Interviewer: The target is an AtuA-like ferredoxin-fold domain-containing protein from Algoriphagus: MKTKLSKIAHGRAGDKGNTLLLSLIPYDPLNFEKLVNYVTIERVKSHLHHQLKGEIKRFVLPELKAIQFICQDSLGTGVTTSIAMDTHGKSLSYALLEMEIEIN

The starting binder is a nanobody, numbered sequentially along its chain: ELQLVESGGGLVQAGGSLTVSCAASGRIDSDYGIGWSRQAPGKERELVAVILANVVIIYADTVKGRFTISRDNAKNTLYLQMNSLKPEDTAMYYCAAARADPYWIAYWGQGTQVTVSG

This is the structural model for those sequences.
Amino acid sequence: MKTKLSKIAHGRAGDKGNTLLLSLIPYDPLNFEKLVNYVTIERVKSHLHHQLKGEIKRFVLPELKAIQFICQDSLGTGVTTSIAMDTHGKSLSYALLEMEIEIN
Amino acid sequence: ELQLVESGGGLVQAGGSLTVSCAASGRIDSDYGIGWSRQAPGKERELVAVILANVVIIYADTVKGRFTISRDNAKNTLYLQMNSLKPEDTAMYYCAAARADPYWIAYWGQGTQVTVSG
């Protein structure tokens, strides 16, 4: 069954310097392993390719039932402000949650 | 193989402070998360604090404002400063590191005991 990620998971954004954190946390912890298996770096890059610059690293935190994406140099080149990073992060978290996912 | 050795545990009274340390056998670069988990007898292990990609720090809600994670890159050492300790903080404290993708690859120390008496 295909569903939007927003239906099964909570997304949050954070930032530090030119680094953006996108957090993905399932509403139901029983879906955590399914999210880990489905929401890969490759799928995130493909889904967000117009909006996300720089490298993406993924950390899986089972003790928090959370997936953390660390996006370095997320706005591309140049100096960024905290307001620009906050807006960029919110936009990316909303866009991430629009991803279609199959849960079986 | 990365090896992690914890030290600095001990007995402390409630309200007191303690710092535990973790010496890593190799360099922890931006492809790693490194941090602390703890396990009390009969309970599941829980994350306490972690530094991801050398930049992002995440704390468990139960320790926010009381604990501070830090590292000394020159010494390859991770620290956890624990303030305002409560009996509920009594646990074996483990240093742990994991690489970014693939997930589930983790290295664990043997742990250091922290006991908080009230």

How does it sit?

Designer: Every structure and outcome here is a computed prediction, untested by experiment. The three CDR loops meet the target's strands around Lys57, Arg58 and Phe59, while the framework reaches target Glu63 and Leu64. Residues belong to the binder unless we say target.

Interviewer: Take D31T/I58Q. Asp31 forms a salt bridge with target Lys57, and Ile58 rests against target Gln68. Would you anticipate weaker binding?

Designer: Yes, weaker binding is predicted, so the start remains the incumbent, our best so far. No reliable pose emerges, and neither replacement can be blamed alone.

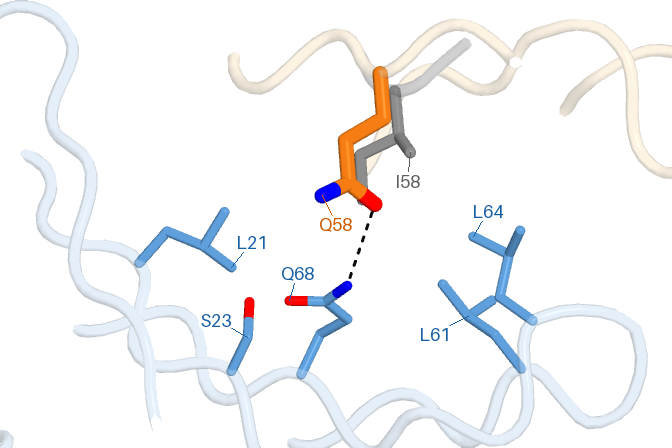
I58Q is shown near target Leu61, Leu64 and Gln68, with the old side chain gray, the new one orange and target residues blue. These views use one predicted model apiece and draw its polar contacts as dashes; some don't hold up in repeat predictions, and the text doesn't count them.

Interviewer: In CDR2, Ala53 touches target Phe59, and Val55 target Lys16. How does A53F/V55E change modelled affinity?

Designer: It lowers predicted affinity and leaves the pose uncertain. Phenylalanine may crowd the interface, or glutamate may cost a nonpolar contact.

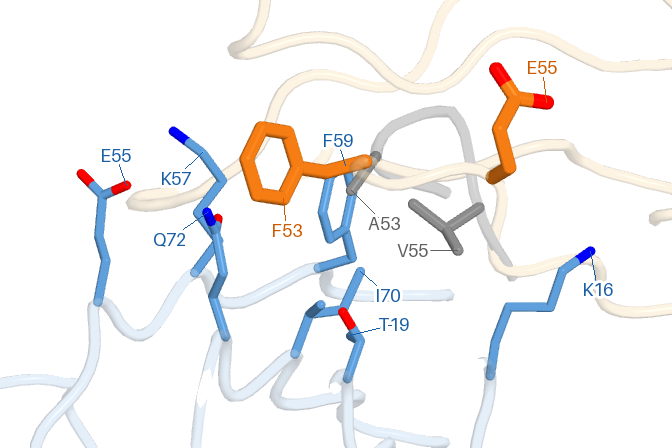
A53F/V55E is shown with target Lys16, Thr19 and Phe59.

Interviewer: Leu52 lies against target Phe59, Gln68 and Ile70. Is L52G a stronger or weaker candidate?

Designer: Far weaker, by prediction, with no dependable pose. Removing the side chain probably leaves a hole over this largely hydrophobic patch.

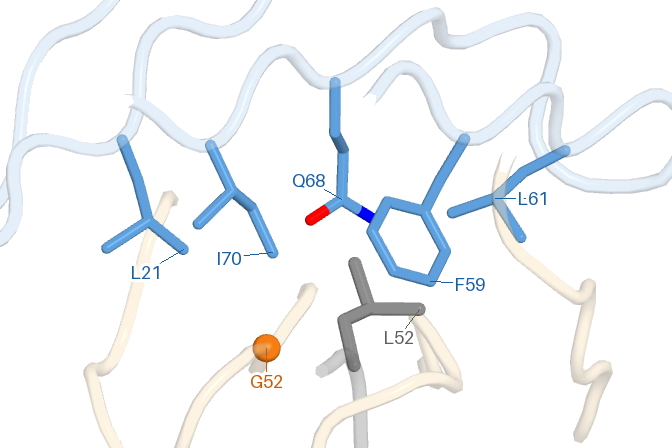
L52G is shown with target Phe59, Gln68 and Ile70.

Interviewer: V55I/A98G changes Val55, against target Lys16, and CDR3's Ala98, which grazes target Phe59. Does it outperform the incumbent?

Designer: Yes, it is predicted to, and both replacements carry forward. Ile55 makes a backbone hydrogen bond to target Lys16 and touches target Thr19. Gly98 stays peripheral, and Ile58 eases off target Gln68. Isoleucine's extra carbon may improve the fit, though either replacement could be responsible.

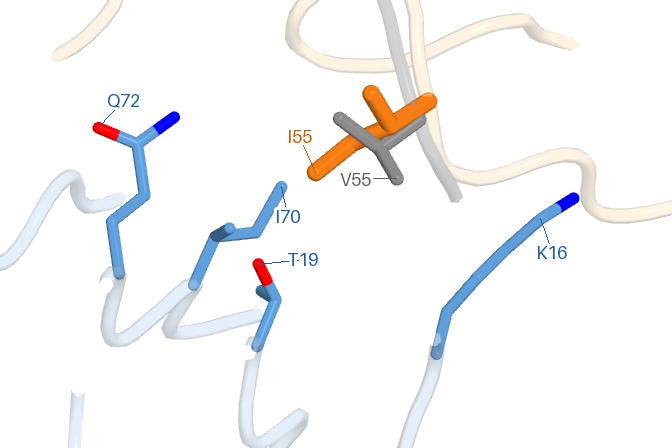
V55I is shown with target Lys16 and Thr19.

Interviewer: Ala100 touches target Phe59. Asp101 meets target Ile41 and holds target Arg58 through side-chain packing, a salt bridge and a backbone hydrogen bond. Is A100M/D101Q predicted to bind less well?

Designer: Yes, weaker binding is anticipated. Met100 still meets target Phe59, but Gln101 keeps only target Ile41. Losing the charge that pairs with target Arg58 is a plausible cause.

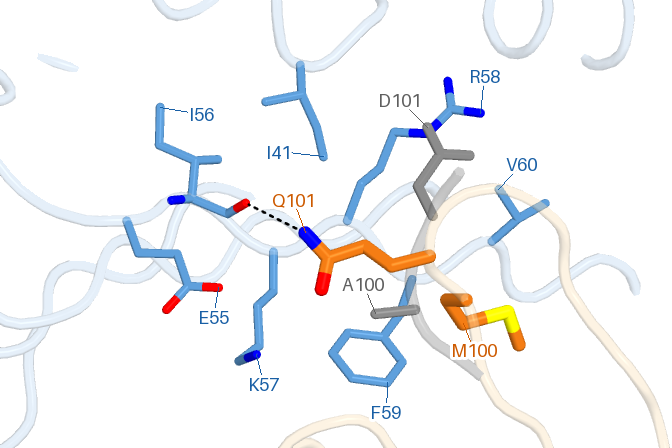
A100M/D101Q is shown with target Ile41, Arg58 and Phe59.

Interviewer: Asp31 pairs with target Lys57 but also sits near the like-charged target Glu55. What does D31N do to computed affinity?

Designer: Predicted affinity is about unchanged, so Asp31 stays. Asn31 only brushes target Lys57 and Phe59, while Ile55 shifts from target Thr19 to target Lys16. Losing an attraction and a repulsion together may cancel out.

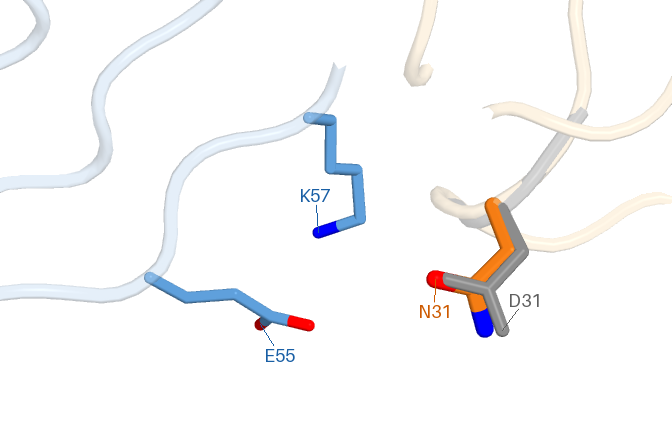
D31N is shown with target Glu55 and Lys57.

Interviewer: Y32L/D101E changes Tyr32, which skims target Phe59, and Asp101, the partner of target Arg58 and Ile41. Stronger or weaker?

Designer: Weaker, the prediction suggests. Leu32 remains marginal, and Glu101 keeps its bonds to target Arg58 but loses target Ile41. Ile55 again shifts toward target Lys16. The longer acid may fit less well, though Leu32 could contribute.

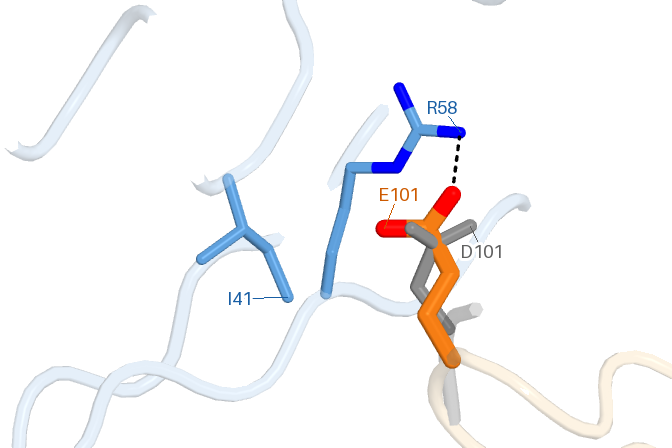
D101E is shown with target Ile41 and Arg58.

Interviewer: Ile58 now only grazes target Leu61, Leu64 and Gln68. Does I58L beat the incumbent?

Designer: No, they are expected to perform alike, and Ile58 stays. Leucine lightly touches target Leu61 and Gln68, probably too loosely for its different branching to matter.

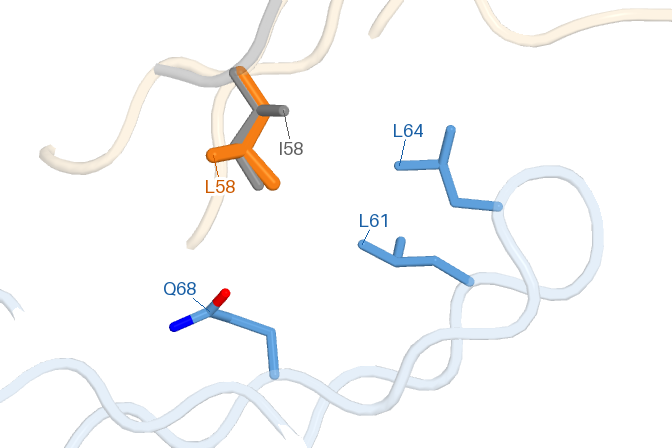
I58L is shown with target Leu61, Leu64 and Gln68.

Interviewer: Ser30 hydrogen-bonds to target Lys57, while Ile55 bonds to target Lys16 and touches target Thr19. Would you expect S30A/I55Y to weaken binding?

Designer: Yes, that is the prediction. Both positions lose their hydrogen bonds, although Tyr55 leans on target Lys16, and Leu47 leaves target Glu63. The missing serine hydroxyl or the bulky ring could be responsible.

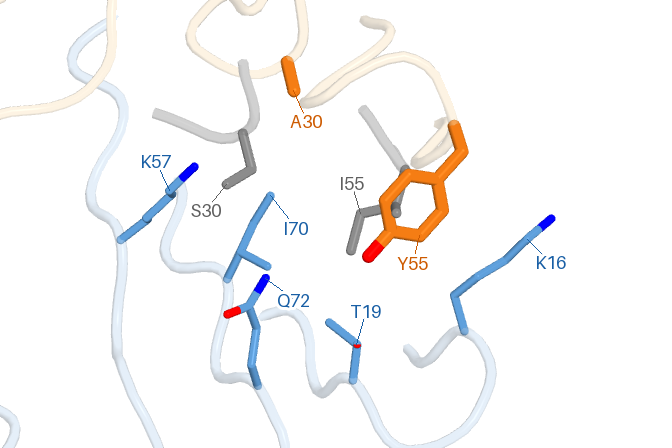
S30A/I55Y is shown with target Lys16, Thr19 and Lys57.

Interviewer: Gly33 in CDR1 scarcely reaches target Phe59. How is G33I expected to affect affinity?

Designer: Predicted affinity falls sharply, and no pose can be trusted. A branched side chain may not fit here, or the loop may need glycine's backbone freedom.

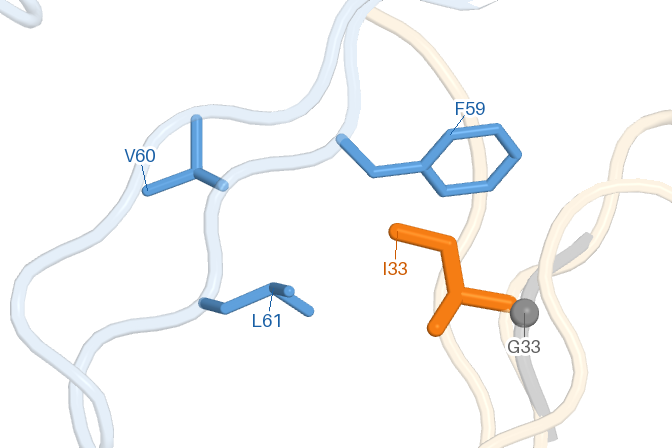
G33I is laid onto the earlier design's pose, beside target Phe59, Val60 and Leu61.

Interviewer: Pro102 in CDR3 has no consistent target contact. Does P102G make a stronger or weaker candidate?

Designer: Stronger, as modelled, and it becomes the incumbent. Gly102 and Trp104 both gain backbone hydrogen bonds with target Val60, and Ala100 reaches target Lys57. Some contacts go, including Ser37's bond to target Glu63. Proline is rigid and lacks an amide hydrogen, so removing it probably lets the loop pair with the target strand.

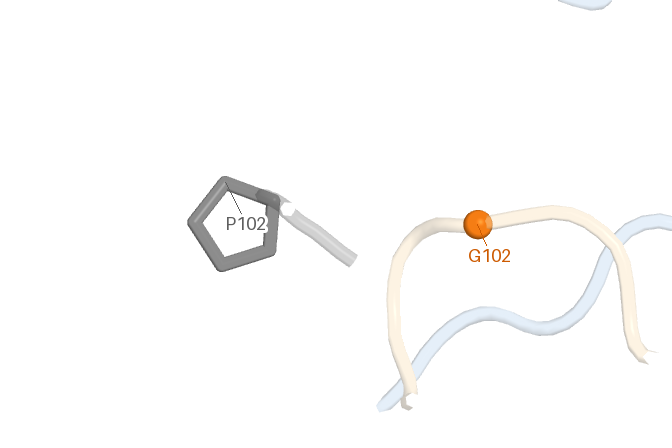
P102G is shown with the old binder laid onto the new pose and no target residue close enough to draw.

Interviewer: With Gly102 bonded to target Val60, does G102E outperform the incumbent?

Designer: No, predicted binding is similar, and Gly102 stays. Glu102 keeps the backbone bond, and Ser37 regains target Glu63. That suggests the backbone matters more here than glycine's small size.

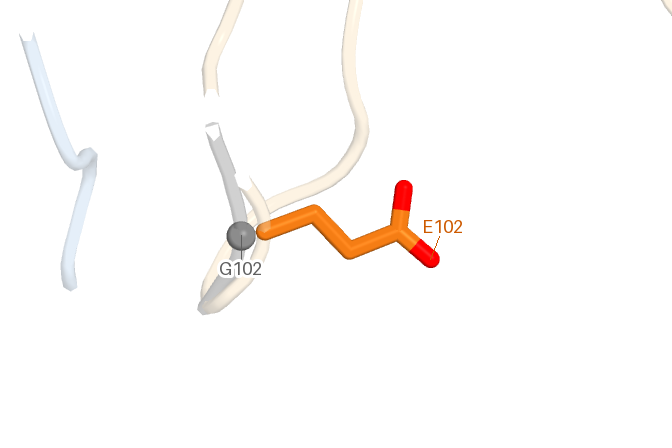
G102E is shown with no target residue near enough to draw.

Interviewer: R99L/G102A changes that same glycine and Arg99, which brushes target Phe59. Do you anticipate poorer binding?

Designer: Yes, poorer binding is predicted. Neither new residue holds a steady contact, despite framework gains at target Glu63. Alanine could make the backbone bond that glutamate kept, so Arg99 may help shape the loop, but this trial cannot separate them.

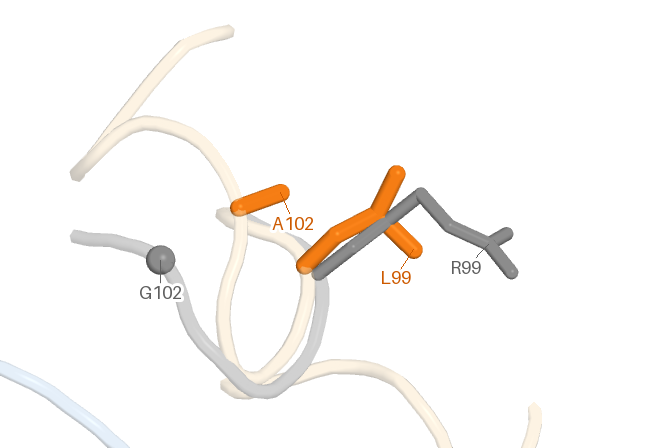
R99L/G102A is shown with no target residue within drawing range.

Interviewer: Ala100 touches target Lys57 and Phe59, and Asp101 holds target Ile41 and Arg58. How does A100F/D101F change modelled affinity?

Designer: It greatly lowers predicted affinity. Phe100 adds target Ile41, but Phe101 hardly reaches target Arg58. Gly102 loses target Val60, Tyr103 loses target Pro62, and Trp104 loses target Glu63. Removing the acidic anchor may loosen the whole loop.

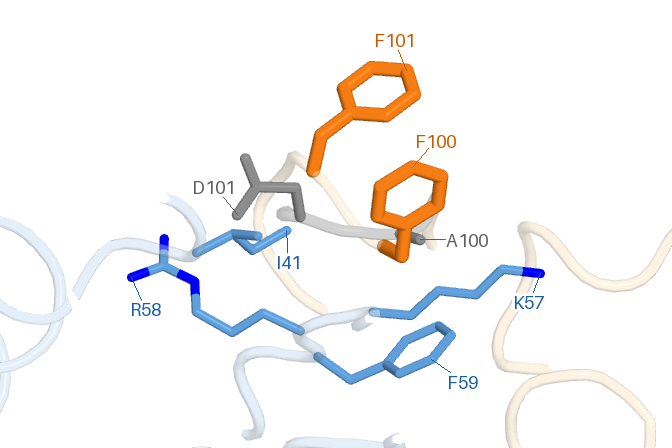
A100F/D101F is shown with target Ile41, Lys57, Arg58 and Phe59.

Interviewer: A100W/I105P changes that alanine again, along with Ile105, which skims target Glu63. Stronger or weaker?

Designer: Stronger, by prediction, and both replacements join the incumbent. Trp100 spans target Ile41, Lys57 and Phe59. Pro105 settles against target Glu63, which gains hydrogen bonds from binder Ser37 and Leu47 while losing one from binder Trp104. The indole may bury more nonpolar surface and proline may steady the loop, but their shares are unknown.

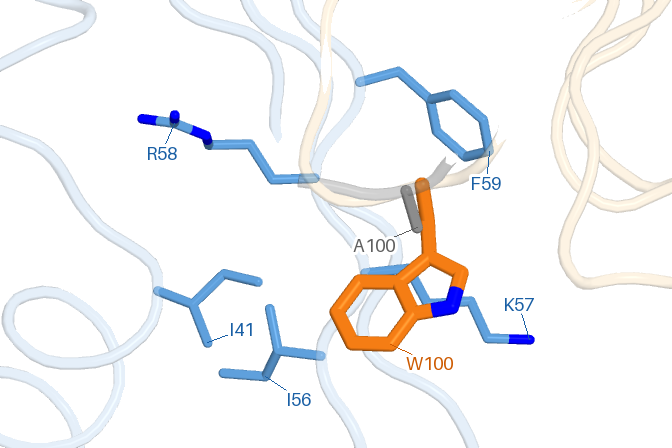
A100W is shown with target Ile41, Lys57 and Phe59.

Interviewer: G33L/W100Y replaces Gly33, at the fringe of target Phe59, and that broadly contacting tryptophan. Does it outperform the incumbent?

Designer: No, it is predicted to underperform by a wide margin. Leu33 presses on target Phe59, Tyr100 misses target Ile41, and CDR2's contacts rearrange. Together with G33I, this suggests bulk at position 33 is costly even when it adds contact, though Tyr100 may contribute.

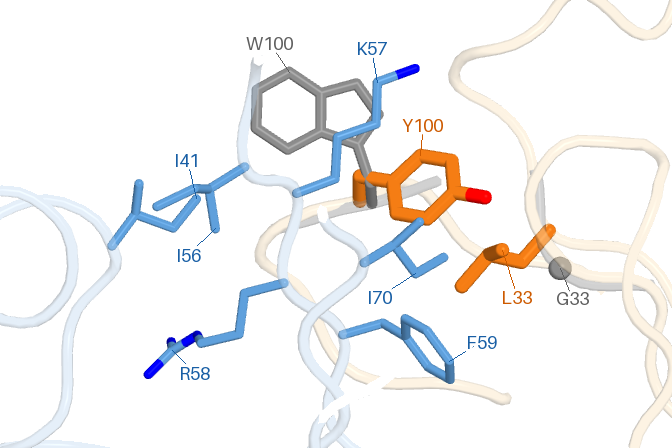
G33L/W100Y is shown with target Ile41, Lys57 and Phe59.

Interviewer: Tyr32 still only skims target Phe59. Is Y32I expected to bind less well?

Designer: No, comparable binding is anticipated, and Tyr32 stays. Isoleucine makes the same glancing contact, so the ring seems dispensable.

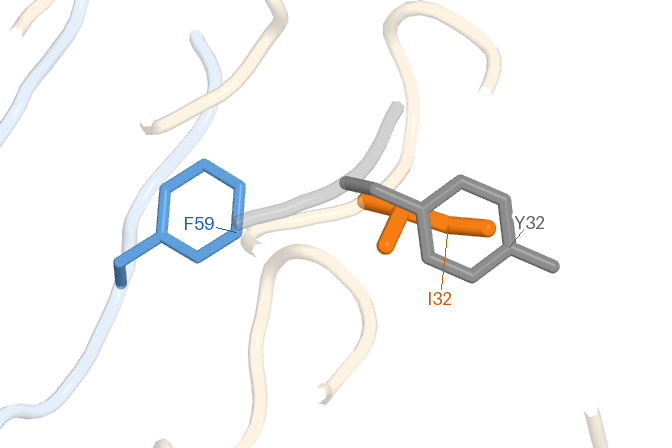
Y32I is shown with target Phe59.

Interviewer: Val56 sits against target Leu21 and Ile70. What does V56I do to computed affinity?

Designer: Predicted affinity holds about level, so Val56 stays. Ile56 keeps target Leu21 but loses target Ile70. Either branched hydrophobic side chain apparently serves.

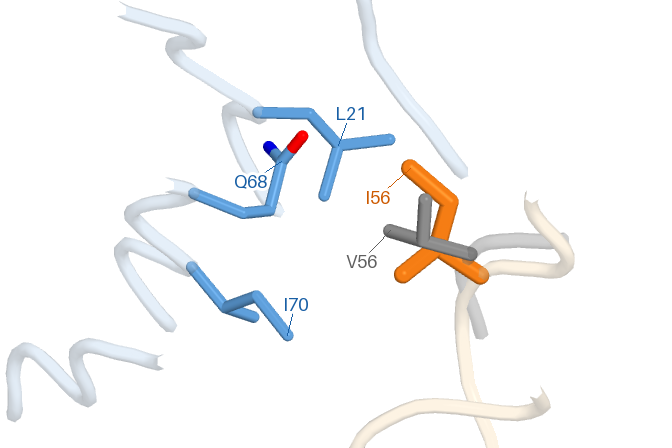
V56I is shown with target Leu21, Gln68 and Ile70.

Interviewer: Tyr103 hydrogen-bonds to target Glu33 and lies against target Val36, Val60 and Pro62. Is Y103G stronger or weaker?

Designer: Weaker, as modelled. Gly103 makes no lasting contact, and Asp101 loses target Ile41 and Arg58, though Ile55 gains target Leu21. The tyrosine probably both covers its own patch and braces the loop.

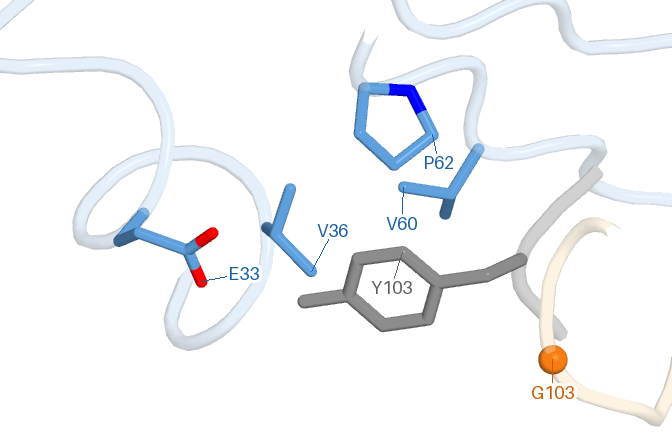
Y103G is shown with target Glu33, Val36, Val60 and Pro62.

Interviewer: Which design ranks best overall?

Designer: The one carrying V55I/A98G/A100W/P102G/I105P, predicted to bind far better than the start, with a confidently modelled interface: ELQLVESGGGLVQAGGSLTVSCAASGRIDSDYGIGWSRQAPGKERELVAVILANIVIIYADTVKGRFTISRDNAKNTLYLQMNSLKPEDTAMYYCAAGRWDGYWPAYWGQGTQVTVSG

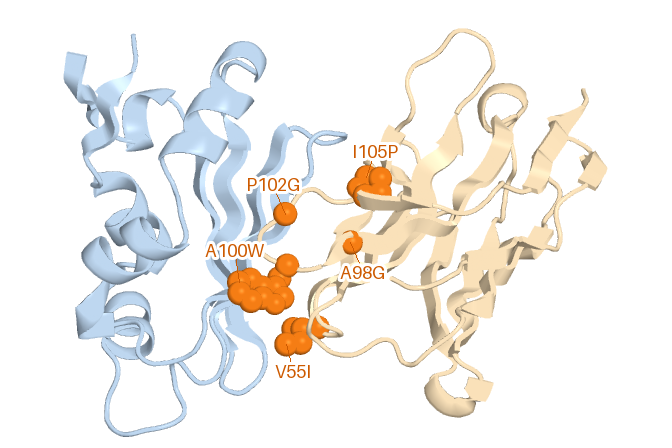
The final complex is shown with the target pale blue, the binder pale orange and side chains that differ from the start as orange spheres.

Interviewer: What does this target want from a binder?

Designer: The predictions favor a CDR3 that pairs backbone to backbone with target Arg58 and Val60. It carries tryptophan at 100 across target Ile41, Lys57 and Phe59, aspartate at 101 for target Arg58, glycine or glutamate at 102, and tyrosine at 103 reaching target Glu33 and Val36.

They also favor a hydrophobic CDR2, with Leu52 against target Phe59 and medium-sized aliphatic side chains at 55 and 56. Ser30 supplies hydrogen bonding to target Lys57, while binder Ser37, Arg45, Leu47 and Pro105 surround target Glu63. Positions 31, 32 and 58 allow some variation.

The predictions argue against bulk at 33, stripping the side chain from 52 or 103, proline at 102 and, less certainly, any departure from aspartate at 101.